Mutating a nanobody against Dictyoglomus CutA1

The target was CutA1, a divalent ion tolerance protein from Dictyoglomus. Its site combined helix surfaces, neighboring strands and a loop with accessible backbone groups.

Target sequence: MILTVVTINSLENAEKIANVLLDEKLCACVNIIPEAKSIYIWQGEKKVEMEVIMLIKTEKSKFSELVKRIRELHPYKLPEIIGIPINYGLPEYLEWIKSSLQ

Starting nanobody sequence: QVQLVESGGGLVQAGGSLRLSCAASGATDDITRMTWFRQAPGKEREFVAAVDLKIGTTTYLPSVKGRFTISRDNAKNTVYLQMSSLKPEDTAVYYCGGAVIVRGSGLNRADYWGQGTQVTVSS

Here is the predicted structure of the unmutated complex.
């Protein structure tokens, strides 16, 4: 199981991508955090922006296709797409993720 | 070596409609967003509408939302601005802009610009 973290420029884009990923059975669930403050250094300058975070739950076997599909849809040329292994979870919830992707 | 060419401007009475076109040619593959801007005499250029080319999301200046519609024809590499319920305050030179958005949400950004098309709305 992999939790994929994606940062994006708007709630509308997050919702559109989430629906595509669910319809294509590339993930079981997407949580959207509608407002996040991103602070980073870009070309020597500190940047502060308001962004949206997507928490995408899927199986390891779907991750490569998930990343490819997000890149095709994401409005950035260099999107933040980070996979985190899910080592522990409620067993019934993890089984639900698996059955949702069959 | 991107070229953007606007067309469709003109004189129209208040309440009327116009459709602007922006034809893109050249090395357009990296453009991720197309935007319409406008500039009235003595004012700064302002954002009007944008479309994210990969996912199709549209964004509008609040004062034109519901009256203007941005759309695209990927086969013709053309972006349109359908303007309706036009008001004298919509009078401006309208510019098409194209942007390569690497990261961030900058709606006012354009890396490539057309030369503009005049829209005049008479009362």
């Amino acid at each position: 199981m992999i939790l994929t973290v994606v940062t994006i420029n708007s709630l509308e884009n997050a919702e559109k991508i989430a629906n595509v990923l669910l319809d294509e059975k590339l993930c079981a669930c997407v949580n959207i955090i509608p407002e996040a403050k991103s602070i980073y250094i870009w070309q020597g300058e500190k940047k502060v922006e308001m962004e949206v975070i997507m928490l995408i739950k899927t199986e390891k076997s779907k991750f490569s296709e998930l990343v490819k599909r997000i890149r095709e849809l994401h409005p950035y040329k260099l999107p933040e797409i980070i996979g985190i292994p899910i080592n522990y979870g409620l067993p019934e919830y993890l089984e639900w993720i698996k059955s949702s992707l069959q | 070596q991107v070229q953007l060419v606007e067309s469709g401007g003109g004189l129209v009475q208040a309440g009327g409609s116009l459709r602007l076109s922006c034809a893109a040619s050249g090395a357009t593959d990296d453009i991720t967003r197309m935007t319409w801007f406008r500039q009235a005499p003595g004012k700064e250029r302002e954002f009007v509408a944008a479309v994210d080319l990969k996912i199709g999301t549209t964004t509008y200046l609040p004062s034109v939302k519901g009256r203007f519609t941005i759309s695209r024809d990927n086969a013709k590499n053309t972006v349109y601005l359908q303007m309706s319920s036009l008001k004298p305050e919509d009078t401006a030179v309208y510019y098409c802009g194209g942007a390569v958005i690497v990261r961030g949400s900058g709606l006012n950004r354009a890396d490539y610009w057309g030369q503009g098309t005049q829209v005049t709305v008479s009362s």

All structures and binding outcomes here came from computational prediction, not measurement. Residues are numbered sequentially along each chain, not by an antibody scheme.

Initially, the binder's CDR1 loop formed a salt bridge from Asp30 to target Lys77. CDR2 lay against the target helix around Asn13 and the stretch from Arg71 to Tyr76, while CDR3 paired with the backbone of target Lys77 and Leu78 and reached the strands.

The first variant changed binder Val102 to Tyr in CDR3 and was predicted to bind better than the start. The ring kept the packing against target Trp42 and the backbone bond to Leu78, trading a backbone bond to Lys77 for packing against it. Binder Gly104 also gained a hydrogen bond to target Tyr76. The broader aromatic surface probably helped, and this became the current lead.

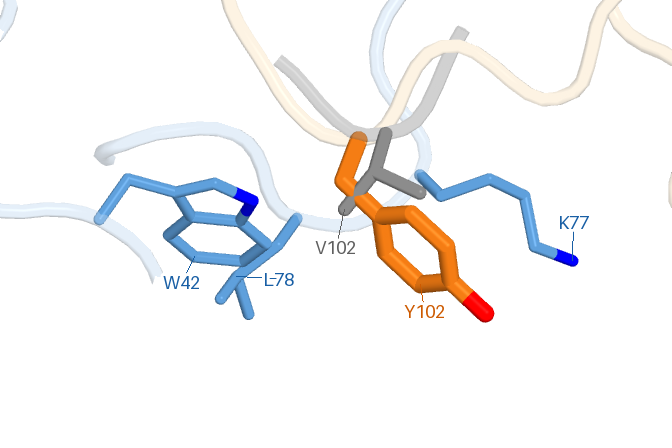
Binder Val102 to Tyr, with the old side chain gray, the new one orange, and target Trp42, Lys77 and Leu78 blue. Each close-up shows one of several predicted models, with close polar atoms joined by dashes; some don't hold up in repeat predictions, and the text doesn't count them.

Mutating binder Asp52 to Glu and Lys54 to Asn in CDR2 improved predicted binding again. The longer Glu52 hydrogen-bonded to target Asn9 as well as Asn13. Asn54 packed against target Leu73 and kept lysine's bond to the His74 backbone, giving up those to Arg71 and Tyr76. Neither mutation could be credited alone, and both were carried forward.

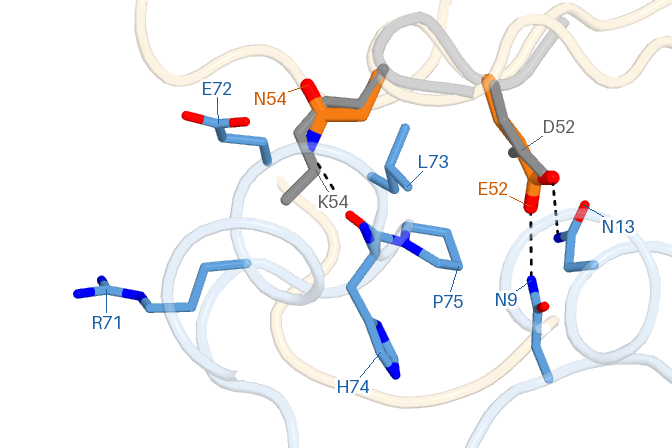
Binder Asp52 to Glu and Lys54 to Asn, with target Asn9, Asn13, Leu73 and His74.

With binder Asn54 to Tyr and Arg103 to Lys, the nanobody was predicted to bind far worse than the current lead. Tyr54 left target Leu73 and His74 for Lys77. In CDR3, Lys103 still lay against target Tyr40 and Tyr76 but lost arginine's hydrogen bond to Ser38 and salt bridges to Glu51 and Glu80. Charge alone may not replace arginine's branched tip, though either mutation could have been responsible.

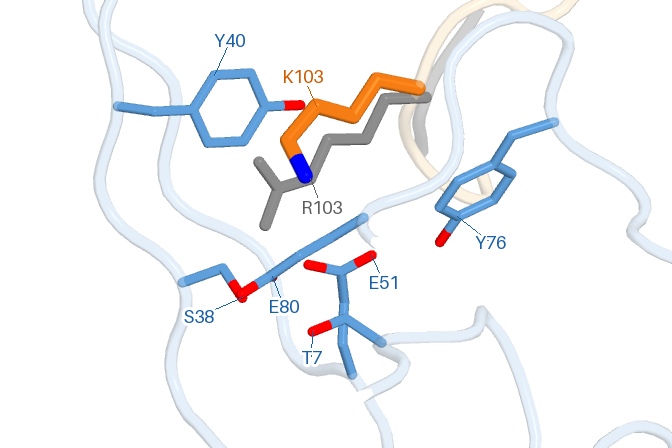
Binder Arg103 to Lys, with target Ser38, Tyr40, Glu51, Tyr76 and Glu80.

Changing binder Ile101 to Phe in CDR3 made predicted binding far worse. The ring reached target Trp42, but the backbone bond to Lys77 disappeared, as did binder Glu52's bond to target Asn13. The added bulk may have pulled the paired backbones apart.

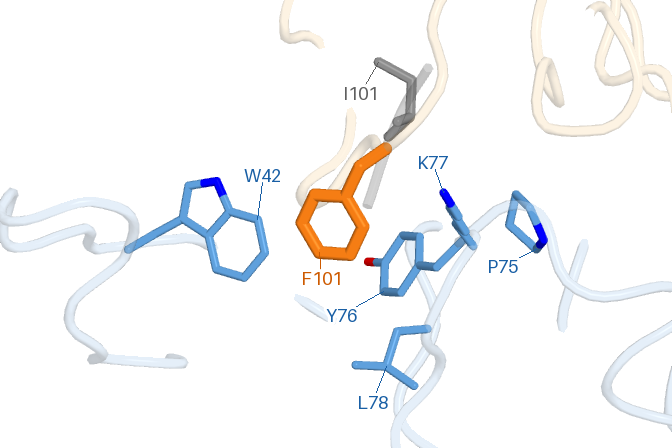
Binder Ile101 to Phe, near target Trp42 and Pro75 through Leu78.

A variant combining binder Glu52 to Ile and Ile101 to Met was also predicted to bind far worse. Both new side chains settled against target Pro75, but isoleucine could not replace the hydrogen bonds to Asn9 and Asn13. Bonds from binder Thr57 to target Lys16 and binder Tyr102 to target Leu78 also went. These losses plausibly outweighed gains elsewhere.

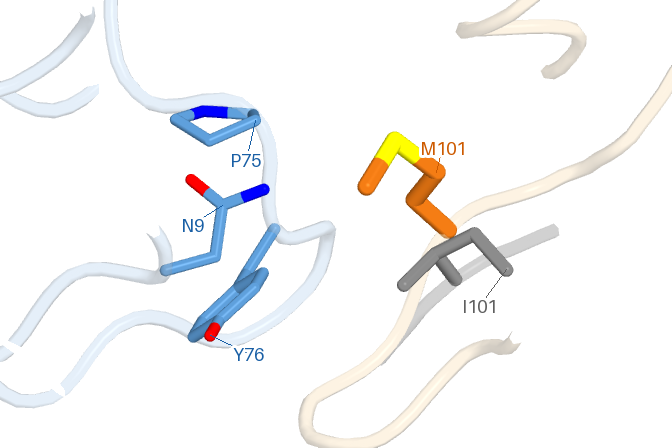
Binder Ile101 to Met, with target Asn9, Pro75 and Tyr76.

Binder Asp29 to Tyr in CDR1 left predicted binding about the same. Neither residue made a lasting target contact, which probably explained the indifference. The current lead kept Asp29.

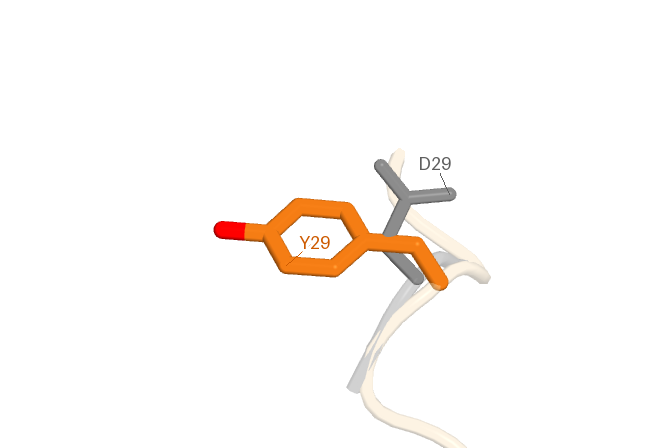
Binder Asp29 to Tyr, with no target residue close enough to draw.

Pairing binder Asn54 to Arg with Tyr102 to Trp gave a variant predicted to bind worse. Arg54 added a bond to the target Tyr76 backbone, while Trp102 touched target Leu78 but lost the backbone bond to it. Binder Glu52 also lost its bonds to target Asn9 and Asn13, suggesting that local gains came at a neighbor's expense.

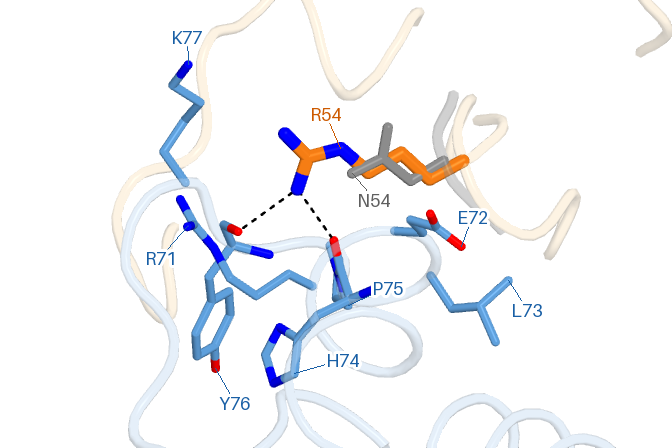
Binder Asn54 to Arg, beside target Arg71 through Lys77.

On its own, binder Tyr102 to Trp was predicted to bind about as well as the current lead and was not adopted. Tryptophan covered target Trp42 and Lys77, with backbone bonds to Lys77 and Leu78. Either aromatic thus seemed acceptable, pointing to Arg54, alone or in combination, as the previous variant's problem.

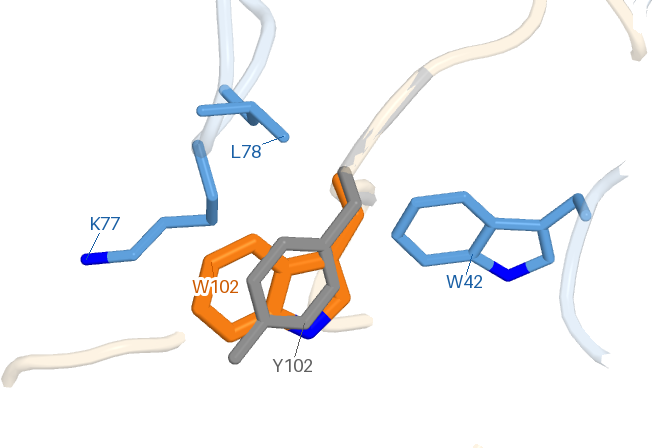
Binder Tyr102 to Trp, with target Trp42, Lys77 and Leu78.

Binder Asp30 to Glu together with Arg103 to Phe worsened predicted binding. Glu30 preserved the salt bridge to target Lys77. Phe103 nestled among target Tyr40, Trp42, Tyr76 and Leu78 but gave up the polar links to Ser38, Glu51 and Glu80. That loss seemed the likelier cause, although the mutations were not tested separately.

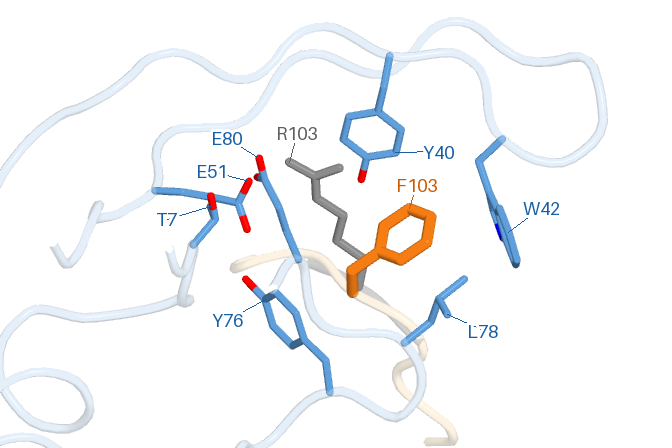
Binder Arg103 to Phe, with target Tyr40, Trp42, Glu51, Tyr76, Leu78 and Glu80.

The variant carrying binder Ile55 to Tyr in CDR2 was predicted to bind worse. Isoleucine had fitted against target Asn13, Lys16 and Ile17, whereas tyrosine touched Lys16 and Leu73. Binder Thr57 also lost its bond to target Lys16. The long ring apparently suited this helix surface less well.

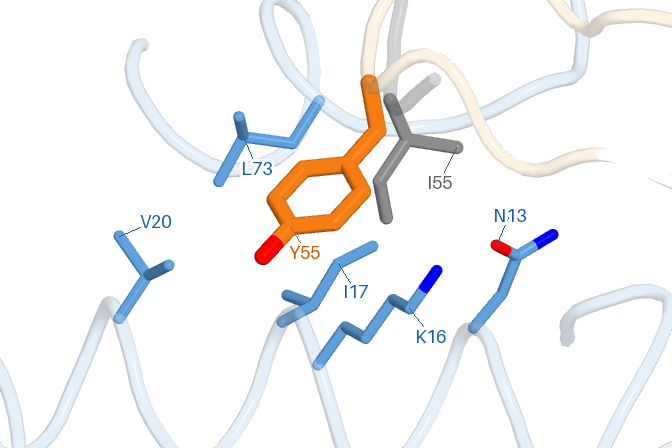
Binder Ile55 to Tyr, with target Asn13, Lys16, Ile17 and Leu73.

Predicted binding was essentially unchanged by binder Val100 to Ile in CDR3. The extra carbon turned a glancing contact with target Lys77 into packing, with no evident benefit, so Val100 stayed.

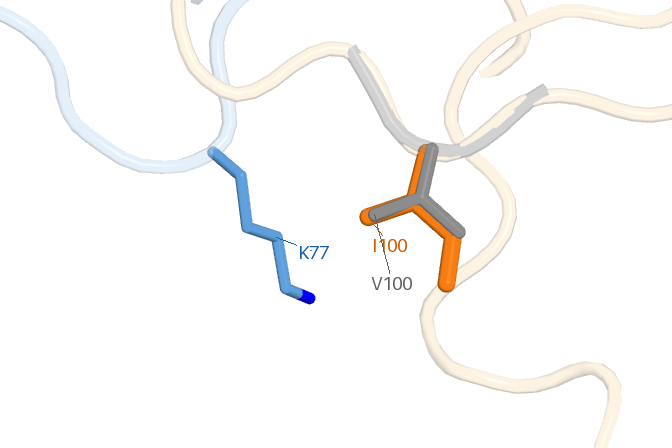
Binder Val100 to Ile, beside target Lys77.

Mutating binder Thr57 to Gln in CDR2 led to worse predicted binding. Glutamine kept the packing against target Glu12 and Asn13 and the bond to Lys16, but hydrogen-bonded to Glu12 instead of Asn13. Threonine's shorter reach may have been better matched to that asparagine.

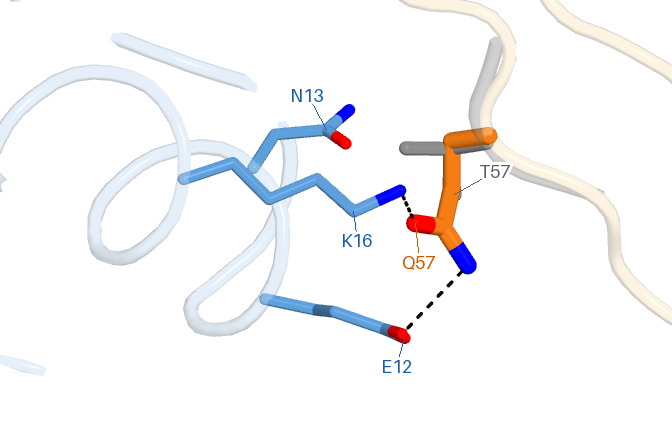
Binder Thr57 to Gln, with target Glu12, Asn13 and Lys16.

With binder Glu52 to Leu, the nanobody was predicted to bind far worse. It could not be placed reliably on the target, so no new contacts could be read. Leucine's side chain cannot hydrogen-bond to target Asn9 or Asn13, and the result, in line with the earlier Ile52 variant, suggested a need for polarity here.

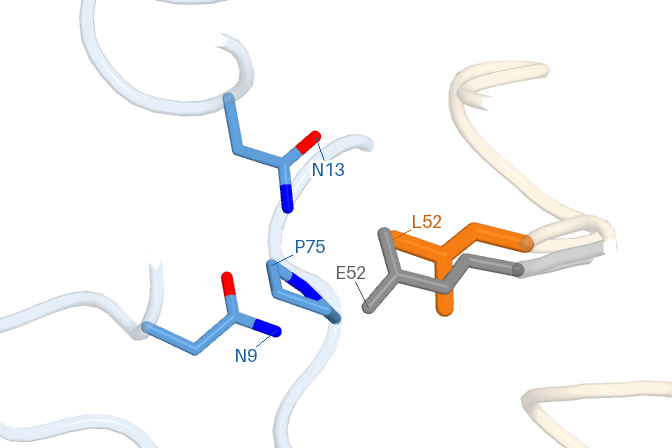
Binder Glu52 to Leu, with target Asn9, Asn13 and Pro75.

Binder Thr32 to His in CDR1 was predicted to bind worse. Both residues rested against target Lys77, so the local contacts did not explain the result. The larger ring may have acted indirectly, since binder Tyr102 lost its backbone bond to target Leu78.

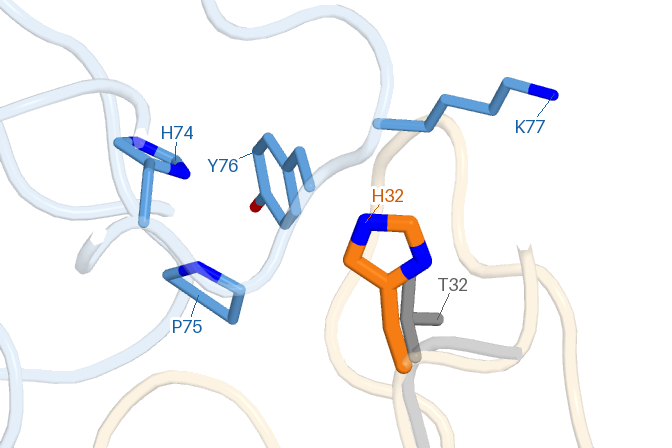
Binder Thr32 to His, near target His74 through Lys77.

Changing binder Ser105 to Thr in CDR3 produced a variant predicted to bind better. Threonine stayed against target Asn9 and added backbone and side-chain hydrogen bonds to Glu49. Its branching methyl group may have steadied the loop and oriented the hydroxyl. This became the current lead.

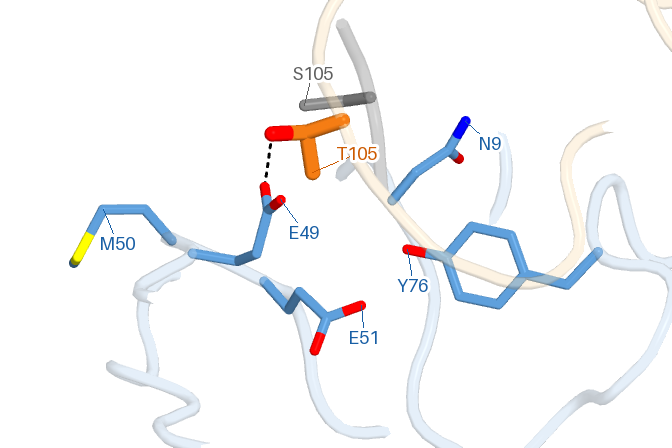
Binder Ser105 to Thr, with target Asn9, Glu49, Met50 and Glu51.

Trimming binder Ile101 to Val left predicted binding about level, and Ile101 was retained. The backbone bond to target Lys77 survived, suggesting that a smaller branched side chain could support the pairing that phenylalanine had lost.

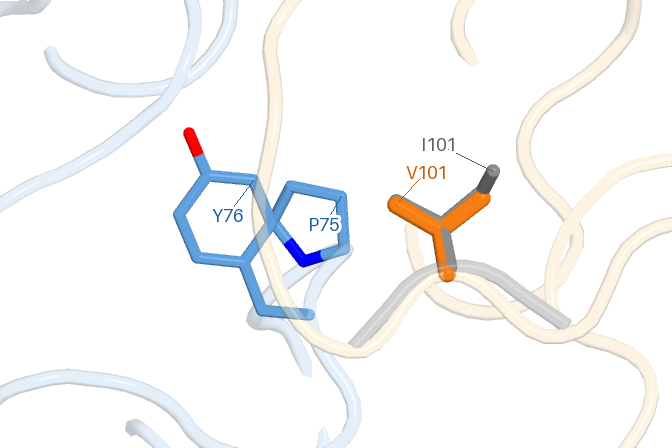
Binder Ile101 to Val, beside target Pro75 and Tyr76.

Binder Ile55 to Thr was predicted to bind far worse. Threonine touched target Asn13 and Pro75 and bonded through its backbone to Lys16, but no longer packed against Lys16 or Ile17. Binder Thr57 also lost its packing against target Asn13. Both replacements at position 55 had lost target Ile17, suggesting that this hydrophobic contact mattered.

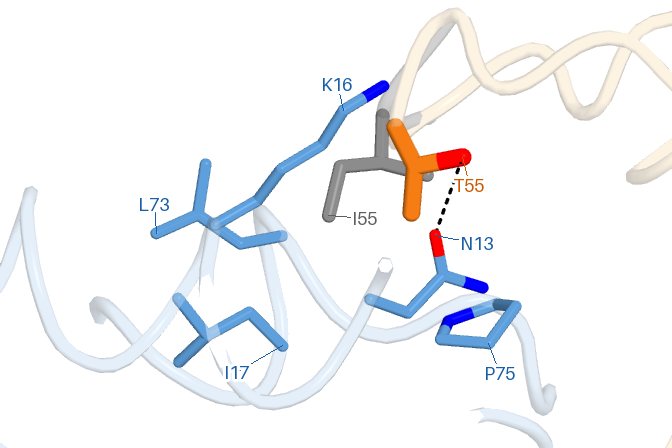
Binder Ile55 to Thr, with target Asn13, Lys16, Ile17 and Pro75.

The best design overall carried Asp52 to Glu, Lys54 to Asn, Val102 to Tyr and Ser105 to Thr. It was predicted to bind far better than the start, with moderate confidence in the modelled interface.

Final sequence: QVQLVESGGGLVQAGGSLRLSCAASGATDDITRMTWFRQAPGKEREFVAAVELNIGTTTYLPSVKGRFTISRDNAKNTVYLQMSSLKPEDTAVYYCGGAVIYRGTGLNRADYWGQGTQVTVSS

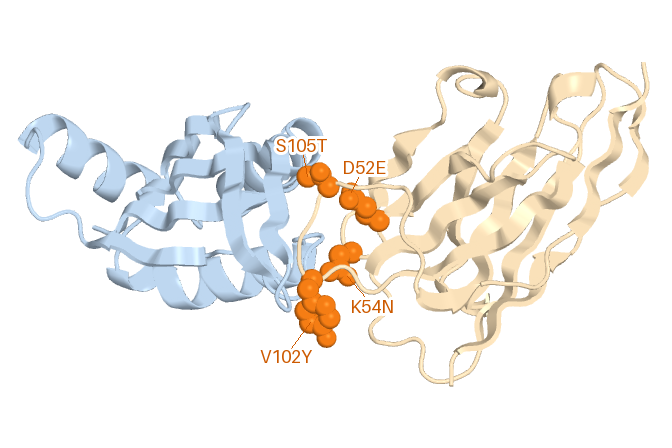
The final complex, with the target pale blue, the binder pale orange and side chains that differ from the start as orange spheres.

In CDR2, the predictions favored a hydrogen-bonding Glu52 facing target Asn9 and Asn13, alongside a compact polar Asn54 at the target His74 backbone. They also favored a branched hydrophobic Ile55 against target Ile17 and a short hydroxyl-bearing Thr57 at target Asn13 and Lys16. In CDR3, they favored Ile or Val at 101 and an aromatic at 102, with backbone pairing to target Lys77 and Leu78. Beyond these, they preferred Arg103 for the target's mixed aromatic and acidic patch around Tyr40 and Glu51, and Thr105 beside target Glu49.

Binder positions 29 and 100 tolerated the mutations tried, while the acid at 30 was never removed, leaving its importance untested. The predictions disfavored hydrophobic residues at 52, rings at 32, 55 or 101, threonine at 55 and glutamine at 57. On the evidence of paired mutations only, they also disfavored large replacements for Asn54 and the loss of Arg103. Across this site, extra packing did not appear to repay the loss of established polar bonds.